Engineer: The target is a cyclophilin TM1367-like domain-containing protein from Nitrososphaerota.

Target sequence: MVPVLLEFKGLGSVKAELVESLNPKTVAAILKSLPLESTAMRWGDEVYFEIPVSVGEENTKTVMEVGELAYWPPGRAIAIFFGPTPVSESGEPRAYSPCNPVGKVVEGIEVLKKVKSGMLVKLTKLREGA

Starting nanobody, numbered sequentially: QVQLVESGGGLVQAGGSLRLSCAASGITSSIYWMGWYRQAPGKERELVAGIFIRIGYPYYADSVKGRFTISRDNAKNTVYLQMNSLKPEDTAVYYCAALSGDSGSEFYWGQGTQVTVSS

Folding the sequences together gives this model.
């Protein structure tokens, strides 16, 4: 597991862990792209942002868990799920289309509920002992 | 702000086709997703089809896959819903919806257009 920090400019930070074991190709590509900056977009209780990574579907799912991070291949984006989205059927976090799971939020999930489209986000790798 | 105007609804026999249009006007440069919802009498509004404007990636509800096609004309800020092989169950008011960078997580809504499919 690789700890990472998402900083939403003017709002706060979210601490997450990237988990290589389920989608190692996707996570490796994400790690090589760090540090990165992007623009956050809101889609229901999902925040996503484009990254300079282009990988295809690996081990995908569509029904997510609260706090889950996934890579969304059509958008070349990391998505973070924290509740219902416009395509949810029973209030579950649900992706627009199949995504590659890459990790989970460990701290600061409440910050995501305040993110609005257009906010700047910075994603950095946290070092051991940070 | 963003304003959405739907057109193209009407009465059609089962098995027929209709094409709905939704034109966006106002401050449209930050619209990133548009979609079609429908609401039949006594039922909740449901998402039928949607599209991310920049990437052009469509979504379809299972009930309309293979029959409905969403498309966009970015030059006109317009999305279309081509509805083929219509069934009486498709009878509803169809609403256009949009998400914009200035709206946060709230939709802009059109006023709706009636689609009635007779058997």
């Amino acid at each position: 597991m690789v700890p990472v920090l998402l900083e939403f400019k003017g709002l706060g930070s979210v601490k997450a862990e990237l988990v290589e074991s389920l989608n190692p190709k996707t996570v490796a590509a994400i790690l090589k792209s760090l540090p990165l900056e992007s623009t956050a977009m809101r889609w229901g209780d999902e925040v996503y942002f484009e990254i300079p990574v282009s990988v295809g579907e690996e081990n995908t799912k569509t029904v997510m868990e609260v706090g889950e991070l996934a890579y969304w291949p059509p958008g070349r984006a990391i998505a973070i799920f924290f509740g219902p989205t416009p395509v949810s059927e029973s209030g579950e976090p649900r992706a627009y289309s199949p995504c590659n799971p890459v990790g989970k939020v460990v701290e600061g999930i409440e910050v995501l509920k305040k993110v609005k489209s257009g906010m700047l986000v910075k994603l950095t790798k946290l070092r051991e002992g940070a | 702000q963003v304003q959405l105007v739907e057109s193209g609804g009407g009465l059609v026999q089962a098995g027929g086709s209709l094409r709905l249009s939704c034109a966006a006007s106002g401050i449209t440069s930050s619209i990133y997703w548009m979609g079609w919802y429908r609401q039949a009498p006594g039922k909740e509004r449901e998402l039928v089809a949607g599209i991310f404007i920049r990437i052009g990636y469509p979504y379809y509800a299972d009930s309309v896959k293979g029959r409905f096609t969403i498309s966009r004309d970015n030059a006109k800020n317009t999305v279309y819903l081509q509805m083929n092989s219509l069934k009486p169950e498709d009878t509803a008011v169809y609403y256009c919806a949009a998400l914009s960078g200035d709206s946060g997580s709230e939709f802009y809504w059109g006023q709706g257009t009636q689609v009635t499919v007779s058997s």

Analyst: Every structure and effect here is a computed prediction, not a measurement.

Engineer: Is Y32W predicted to be a gain-of-affinity change?

Analyst: No, it reduces predicted affinity. In the binder's CDR1, Y32 lies against target M41 and S117 and hydrogen-bonds to S117 and the R42 backbone. Tryptophan is bulkier and lacks the hydroxyl, so it may not fit this arrangement, though the variant has no reliable pose to confirm that.

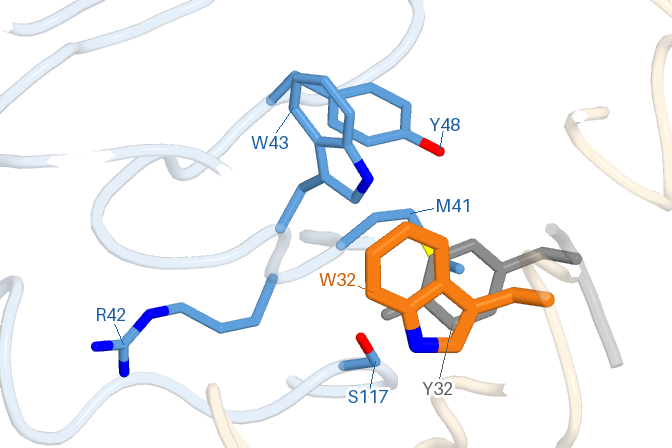
Y32W near target M41, R42, W43, Y48 and S117, with the old side chain gray, the new one orange and target residues blue. Each close-up shows one of several predicted models, with close polar atoms joined by dashes; some don't hold up in repeat predictions, and the text doesn't count them.

Engineer: What's the predicted effect of Y59E on binding?

Analyst: Negative, and strongly so. Y59, in CDR2, rests on target V87 and Y96, and its backbone hydrogen-bonds to Y96. The glutamate design cannot be placed confidently, but a charge is probably a poor substitute for a ring on this nonpolar patch.

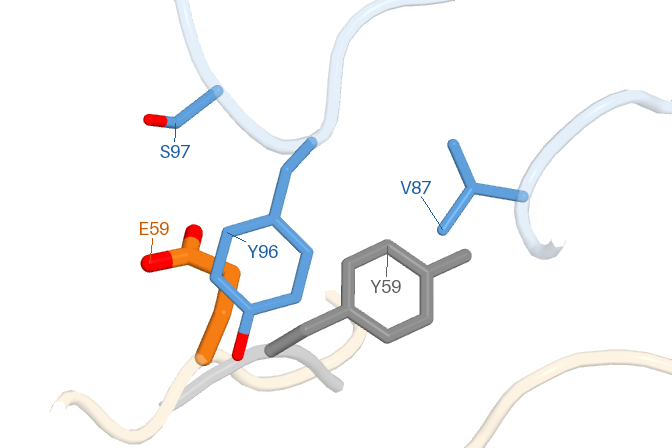
Y59E with target V87, Y96 and S97.

Engineer: Does the Y57H design show enhanced predicted affinity over the baseline?

Analyst: Yes, enhanced, and it becomes the baseline. Like tyrosine, histidine at this CDR2 position touches target P74 and Y96 and makes a backbone hydrogen bond to Y96. It loses contact with target S97, so a smaller ring appears sufficient, but the contacts don't explain the gain.

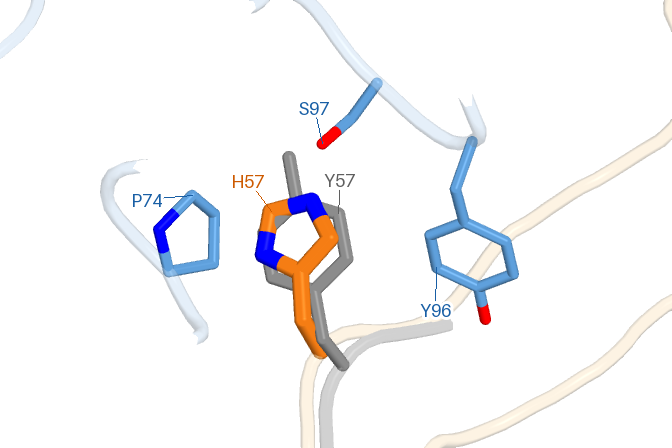
Y57H with target P74, Y96 and S97.

Engineer: Is P58F expected to raise affinity?

Analyst: No, predicted affinity falls sharply. Binder P58 only grazes target Y96, and the variant's pose is uncertain. Proline restricts the backbone, so it may hold binder residues 57 and 59 in position for their hydrogen bonds to target Y96.

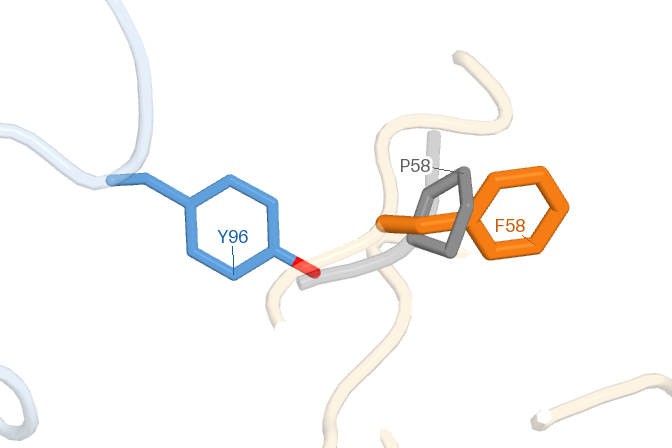
P58F laid onto the earlier design's pose, with target Y96.

Engineer: What's the modelled effect of Y59R?

Analyst: Strongly negative. The tyrosine's contacts with target V87 and Y96 give way to no dependable pose. Both charges now fare badly here, which suggests that the patch prefers an uncharged, nonpolar partner.

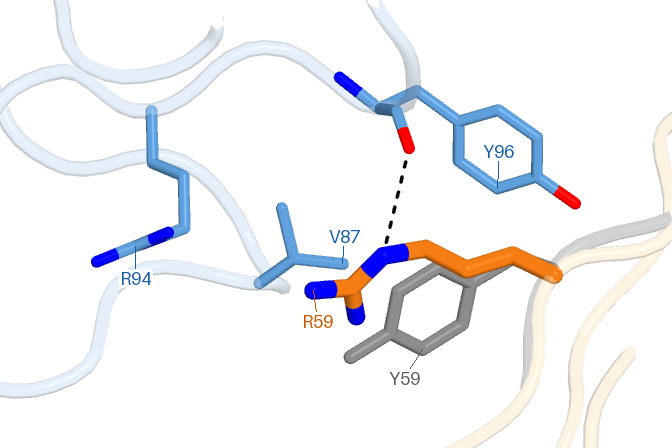
Y59R with target V87, R94 and Y96.

Engineer: Does R54Y enhance predicted affinity over the baseline?

Analyst: No, it is diminished. R54, in CDR2, forms a salt bridge with target E50, whereas tyrosine finds no lasting contact. This design alone cannot separate losing the charge pair from adding an awkward ring.

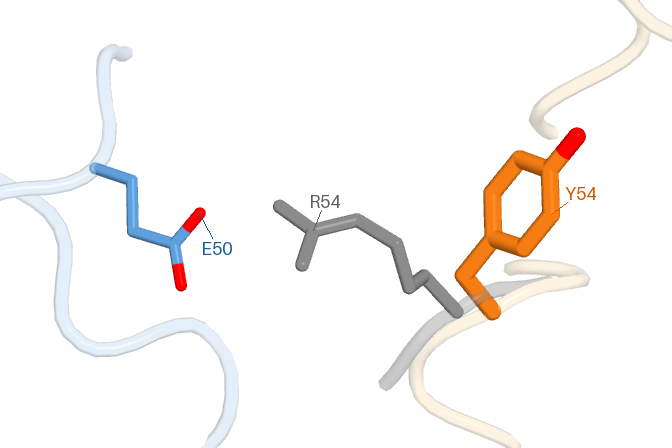
R54Y with target E50.

Engineer: Is Y59W a predicted gain-of-affinity change?

Analyst: Yes, predicted affinity improves greatly, and this is the new baseline. Tryptophan keeps the same partners, target V87 and Y96, and the backbone hydrogen bond to Y96. Its broader ring system probably covers that nonpolar surface more fully.

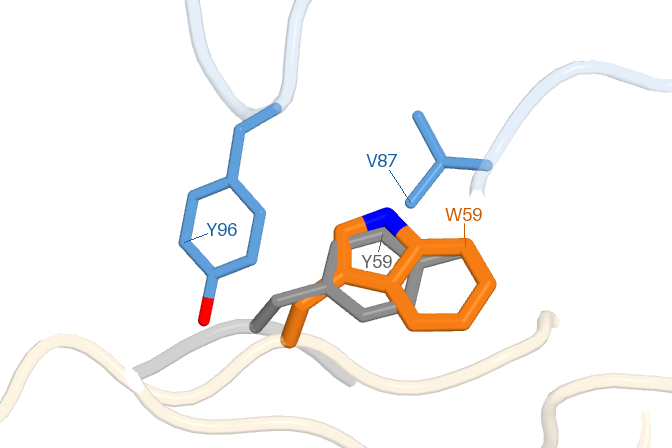
Y59W with target V87 and Y96.

Engineer: What's the predicted effect of H57Y+L99F+S100A+G101A?

Analyst: Positive, and all four changes carry forward. Restoring binder Y57 recovers the contact with target S97. In CDR3, L99 touches only target W43, while F99 also reaches P86. Binder residue 100 loses its faint contact with target S117, and A101 settles against that serine, which glycine only brushes. The wider reach of F99 is a plausible contributor, but this design cannot assign the credit.

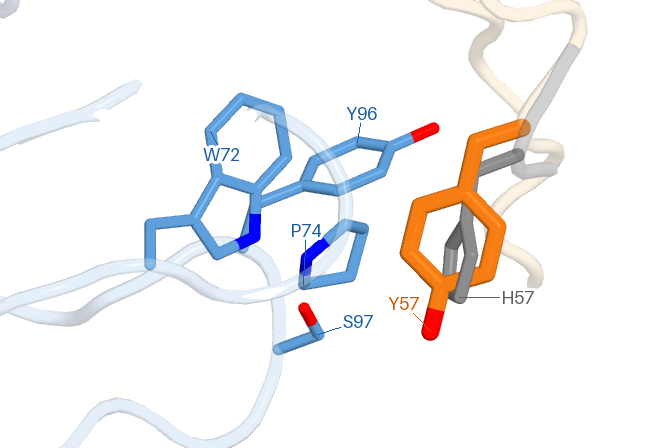
H57Y with target W72, P74, Y96 and S97.

Engineer: Does the F107P design show enhanced predicted affinity?

Analyst: Yes, enhanced, so it becomes the baseline. Neither the baseline's phenylalanine nor the proline holds a steady target contact from this CDR3 position. Elsewhere, binder D102 and S103 gain backbone-to-backbone hydrogen bonds with target S117, and binder Y32 reaches target Y48, while binder A101 eases off S117. Proline may work indirectly by shaping the loop.

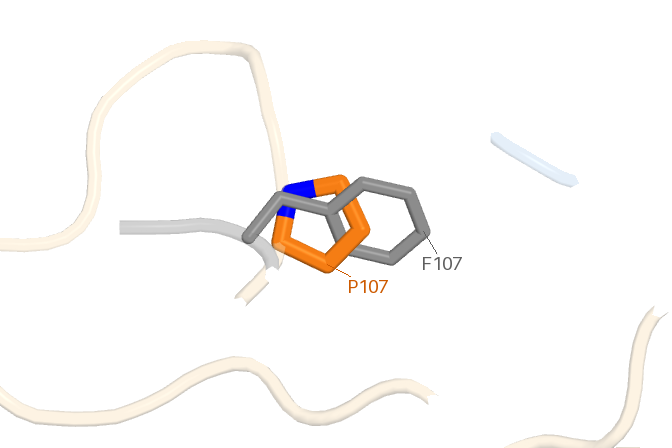
F107P, with no target residue close enough to be drawn.

Engineer: Is S29F+W59Y+A100S+A101E expected to increase affinity?

Analyst: No, it lowers predicted affinity. Binder residue 29, in CDR1, has no stable contact either way. Y59 keeps the tryptophan's partners, S100 still skims target S117, and E101 only brushes target M41, S117 and G118. Binder L47 gains target V87, while binder Y32 stops packing against target R42. Undoing the favorable Y59W is the likeliest cause, though the other changes may contribute.

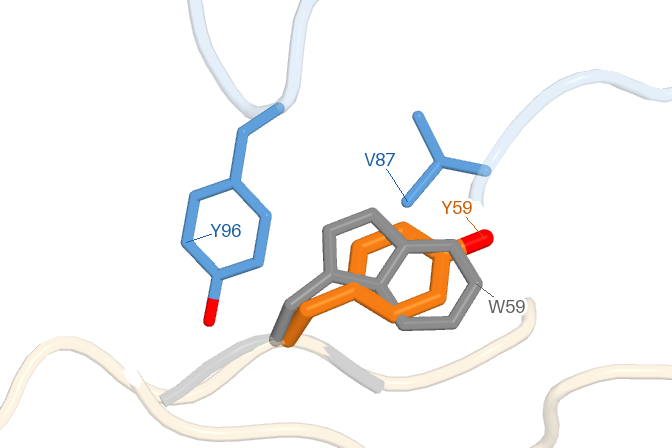
W59Y with target V87 and Y96.

Engineer: What's the predicted effect of R54G?

Analyst: Neutral, so the baseline stays. The salt bridge to target E50 disappears and glycine puts nothing in its place. That pair seems dispensable in this baseline, so the R54Y loss may reflect the tyrosine itself or the different surrounding sequence.

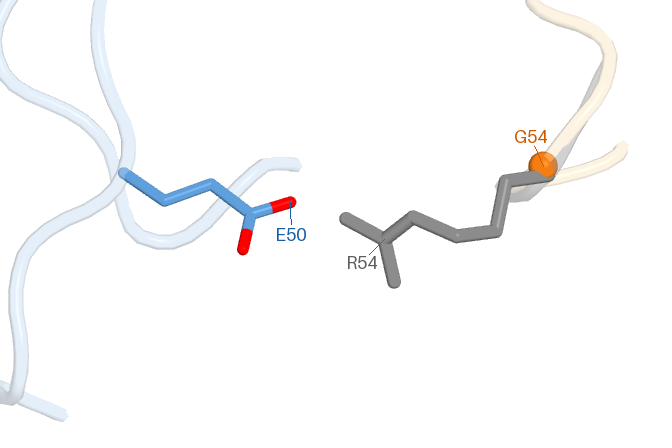
R54G with target E50.

Engineer: Does F99L show enhanced modelled affinity over the baseline?

Analyst: No, diminished. Binder F99 now spans target R42, W43, G44 and P86, while leucine reaches only W43. Binder Y32 also loses packing with target R42 and Y48, and binder D102 loses its bond to target S117. New contacts from binder G104 to target S117 and binder S105 to target R42 apparently don't compensate. This isolates one part of the earlier combination and supports the ring at 99.

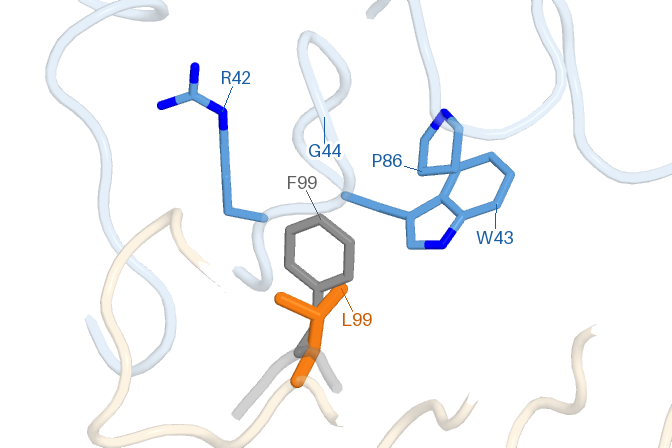
F99L with target R42, W43, G44 and P86.

Engineer: Is Y32V+R54Y+Y57M+S103Y a predicted gain in affinity?

Analyst: No, predicted affinity drops. Binder V32 touches only target M41, giving up R42, Y48, S117 and the tyrosine's hydrogen bonds. Y54 loses the salt bridge to target E50, and M57 keeps target P74 and Y96 but not S97. Y103 retains its backbone bond to target S117 and adds G118 and M119. Binder G104 takes over from D102 in bonding to target S117, and binder A101 meets target M41. The losses at 32 look costly, but R54Y is also unfavorable alone, so the cause is unresolved.

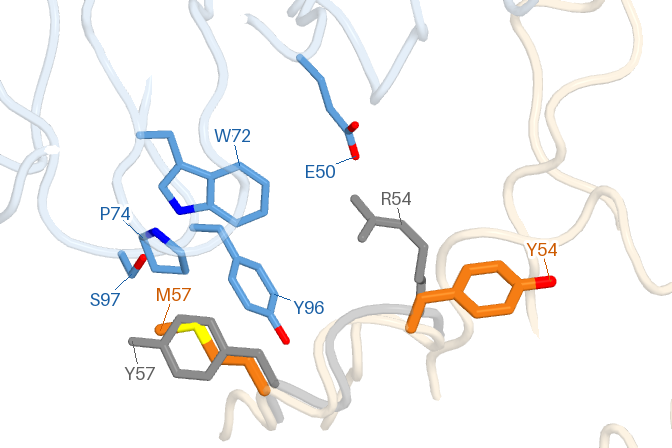
Y57M and R54Y with target E50, W72, P74, Y96 and S97.

Engineer: What's the computed effect of W59L on binding?

Analyst: Negative. Leucine keeps the packing and backbone bond with target Y96 but no longer reaches V87. The binder's framework residue L47 shifts from target P86 to V87. Being nonpolar is apparently not enough at 59, where a broad ring can span both partners.

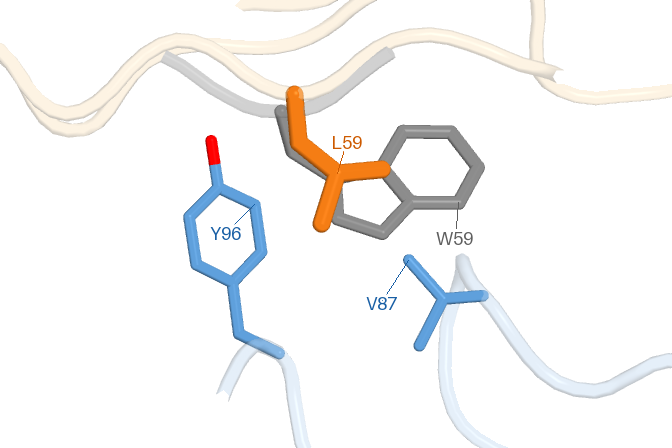
W59L with target V87 and Y96.

Engineer: Does Y57E enhance predicted affinity over the baseline?

Analyst: No, it is comparable, and the baseline stays. Glutamate loses the tyrosine's packing with target P74, Y96 and S97 but keeps the backbone bond to Y96, while binder L47 picks up target V87. Every residue tried at 57 preserves that bond, which may matter more than the side chain.

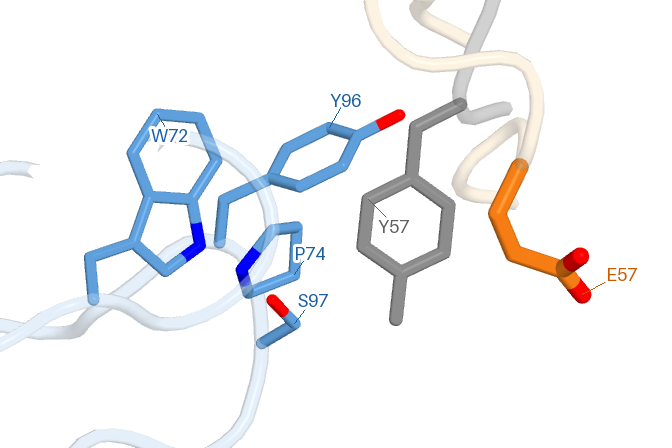
Y57E with target W72, P74, Y96 and S97.

Engineer: Is F52L a predicted gain-of-affinity change?

Analyst: No, predicted affinity is essentially unchanged, so it isn't kept. F52, in CDR2, sits among target W43, Y48, W72 and Y96, and leucine retains only W72 and Y96. Binder Y32 loses packing with target R42, and binder I55 with target W72. Binder W33 gains target Y96, perhaps offsetting these losses. Even a residue with many neighbors can tolerate a smaller nonpolar replacement.

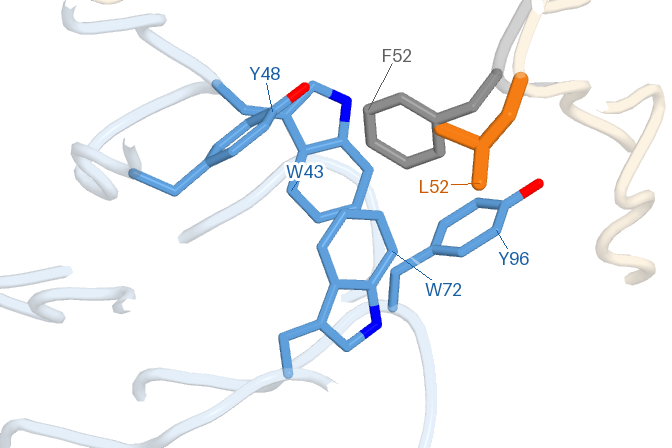
F52L with target W43, Y48, W72 and Y96.

Engineer: What's the predicted effect of F99E?

Analyst: Strongly negative. Phenylalanine fits against target R42, W43, G44 and P86, whereas glutamate only grazes R42, W43 and S117, forming no salt bridge with the arginine. Binder Y32 loses its packing on target S117, and binder D102 and S103 lose their backbone bonds to it. As with leucine, removing the ring seems to unsettle neighboring contacts, and a charge on this largely nonpolar surface probably adds to the cost.

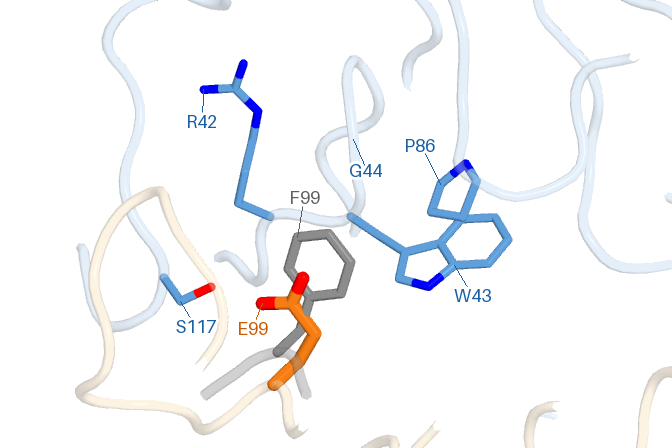
F99E with target R42, W43, G44, P86 and S117.

Engineer: Which design is best overall?

Analyst: The one carrying Y59W+L99F+S100A+G101A+F107P, with position 57 back to tyrosine. It is predicted to bind far better than the start, with a confidently modelled interface.

Its sequence: QVQLVESGGGLVQAGGSLRLSCAASGITSSIYWMGWYRQAPGKERELVAGIFIRIGYPWYADSVKGRFTISRDNAKNTVYLQMNSLKPEDTAVYYCAAFAADSGSEPYWGQGTQVTVSS

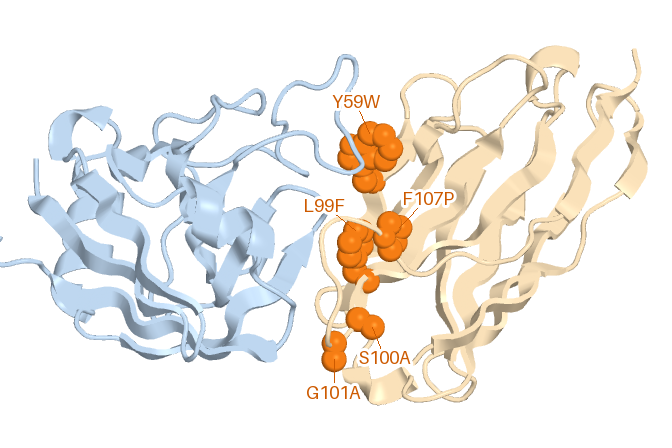
The final complex, with the target pale blue, the binder pale orange and side chains that differ from the start as orange spheres.

Engineer: What does this target want from a binder?

Analyst: The predictions favor aromatic side chains at three binder positions. Tryptophan at 59 covers target V87 and Y96. Phenylalanine at 99 spans the target's R42 to G44 stretch and P86. Tyrosine at 32 combines packing with hydrogen bonds to target R42 and S117.

They also favor preserving backbone hydrogen bonds, from binder G50, Y57 and W59 to target Y96, and from binder D102 and S103 to target S117. Prolines at binder 58 and 107 may support those loop shapes. There is more freedom elsewhere in the binder, where 52 accepts leucine, 54 glycine and 57 histidine or glutamate.

The predictions argue most strongly against either charge at 59, glutamate at 99 and phenylalanine in place of P58. They also disfavor leucine at 59 or 99, tryptophan at 32 and tyrosine at 54.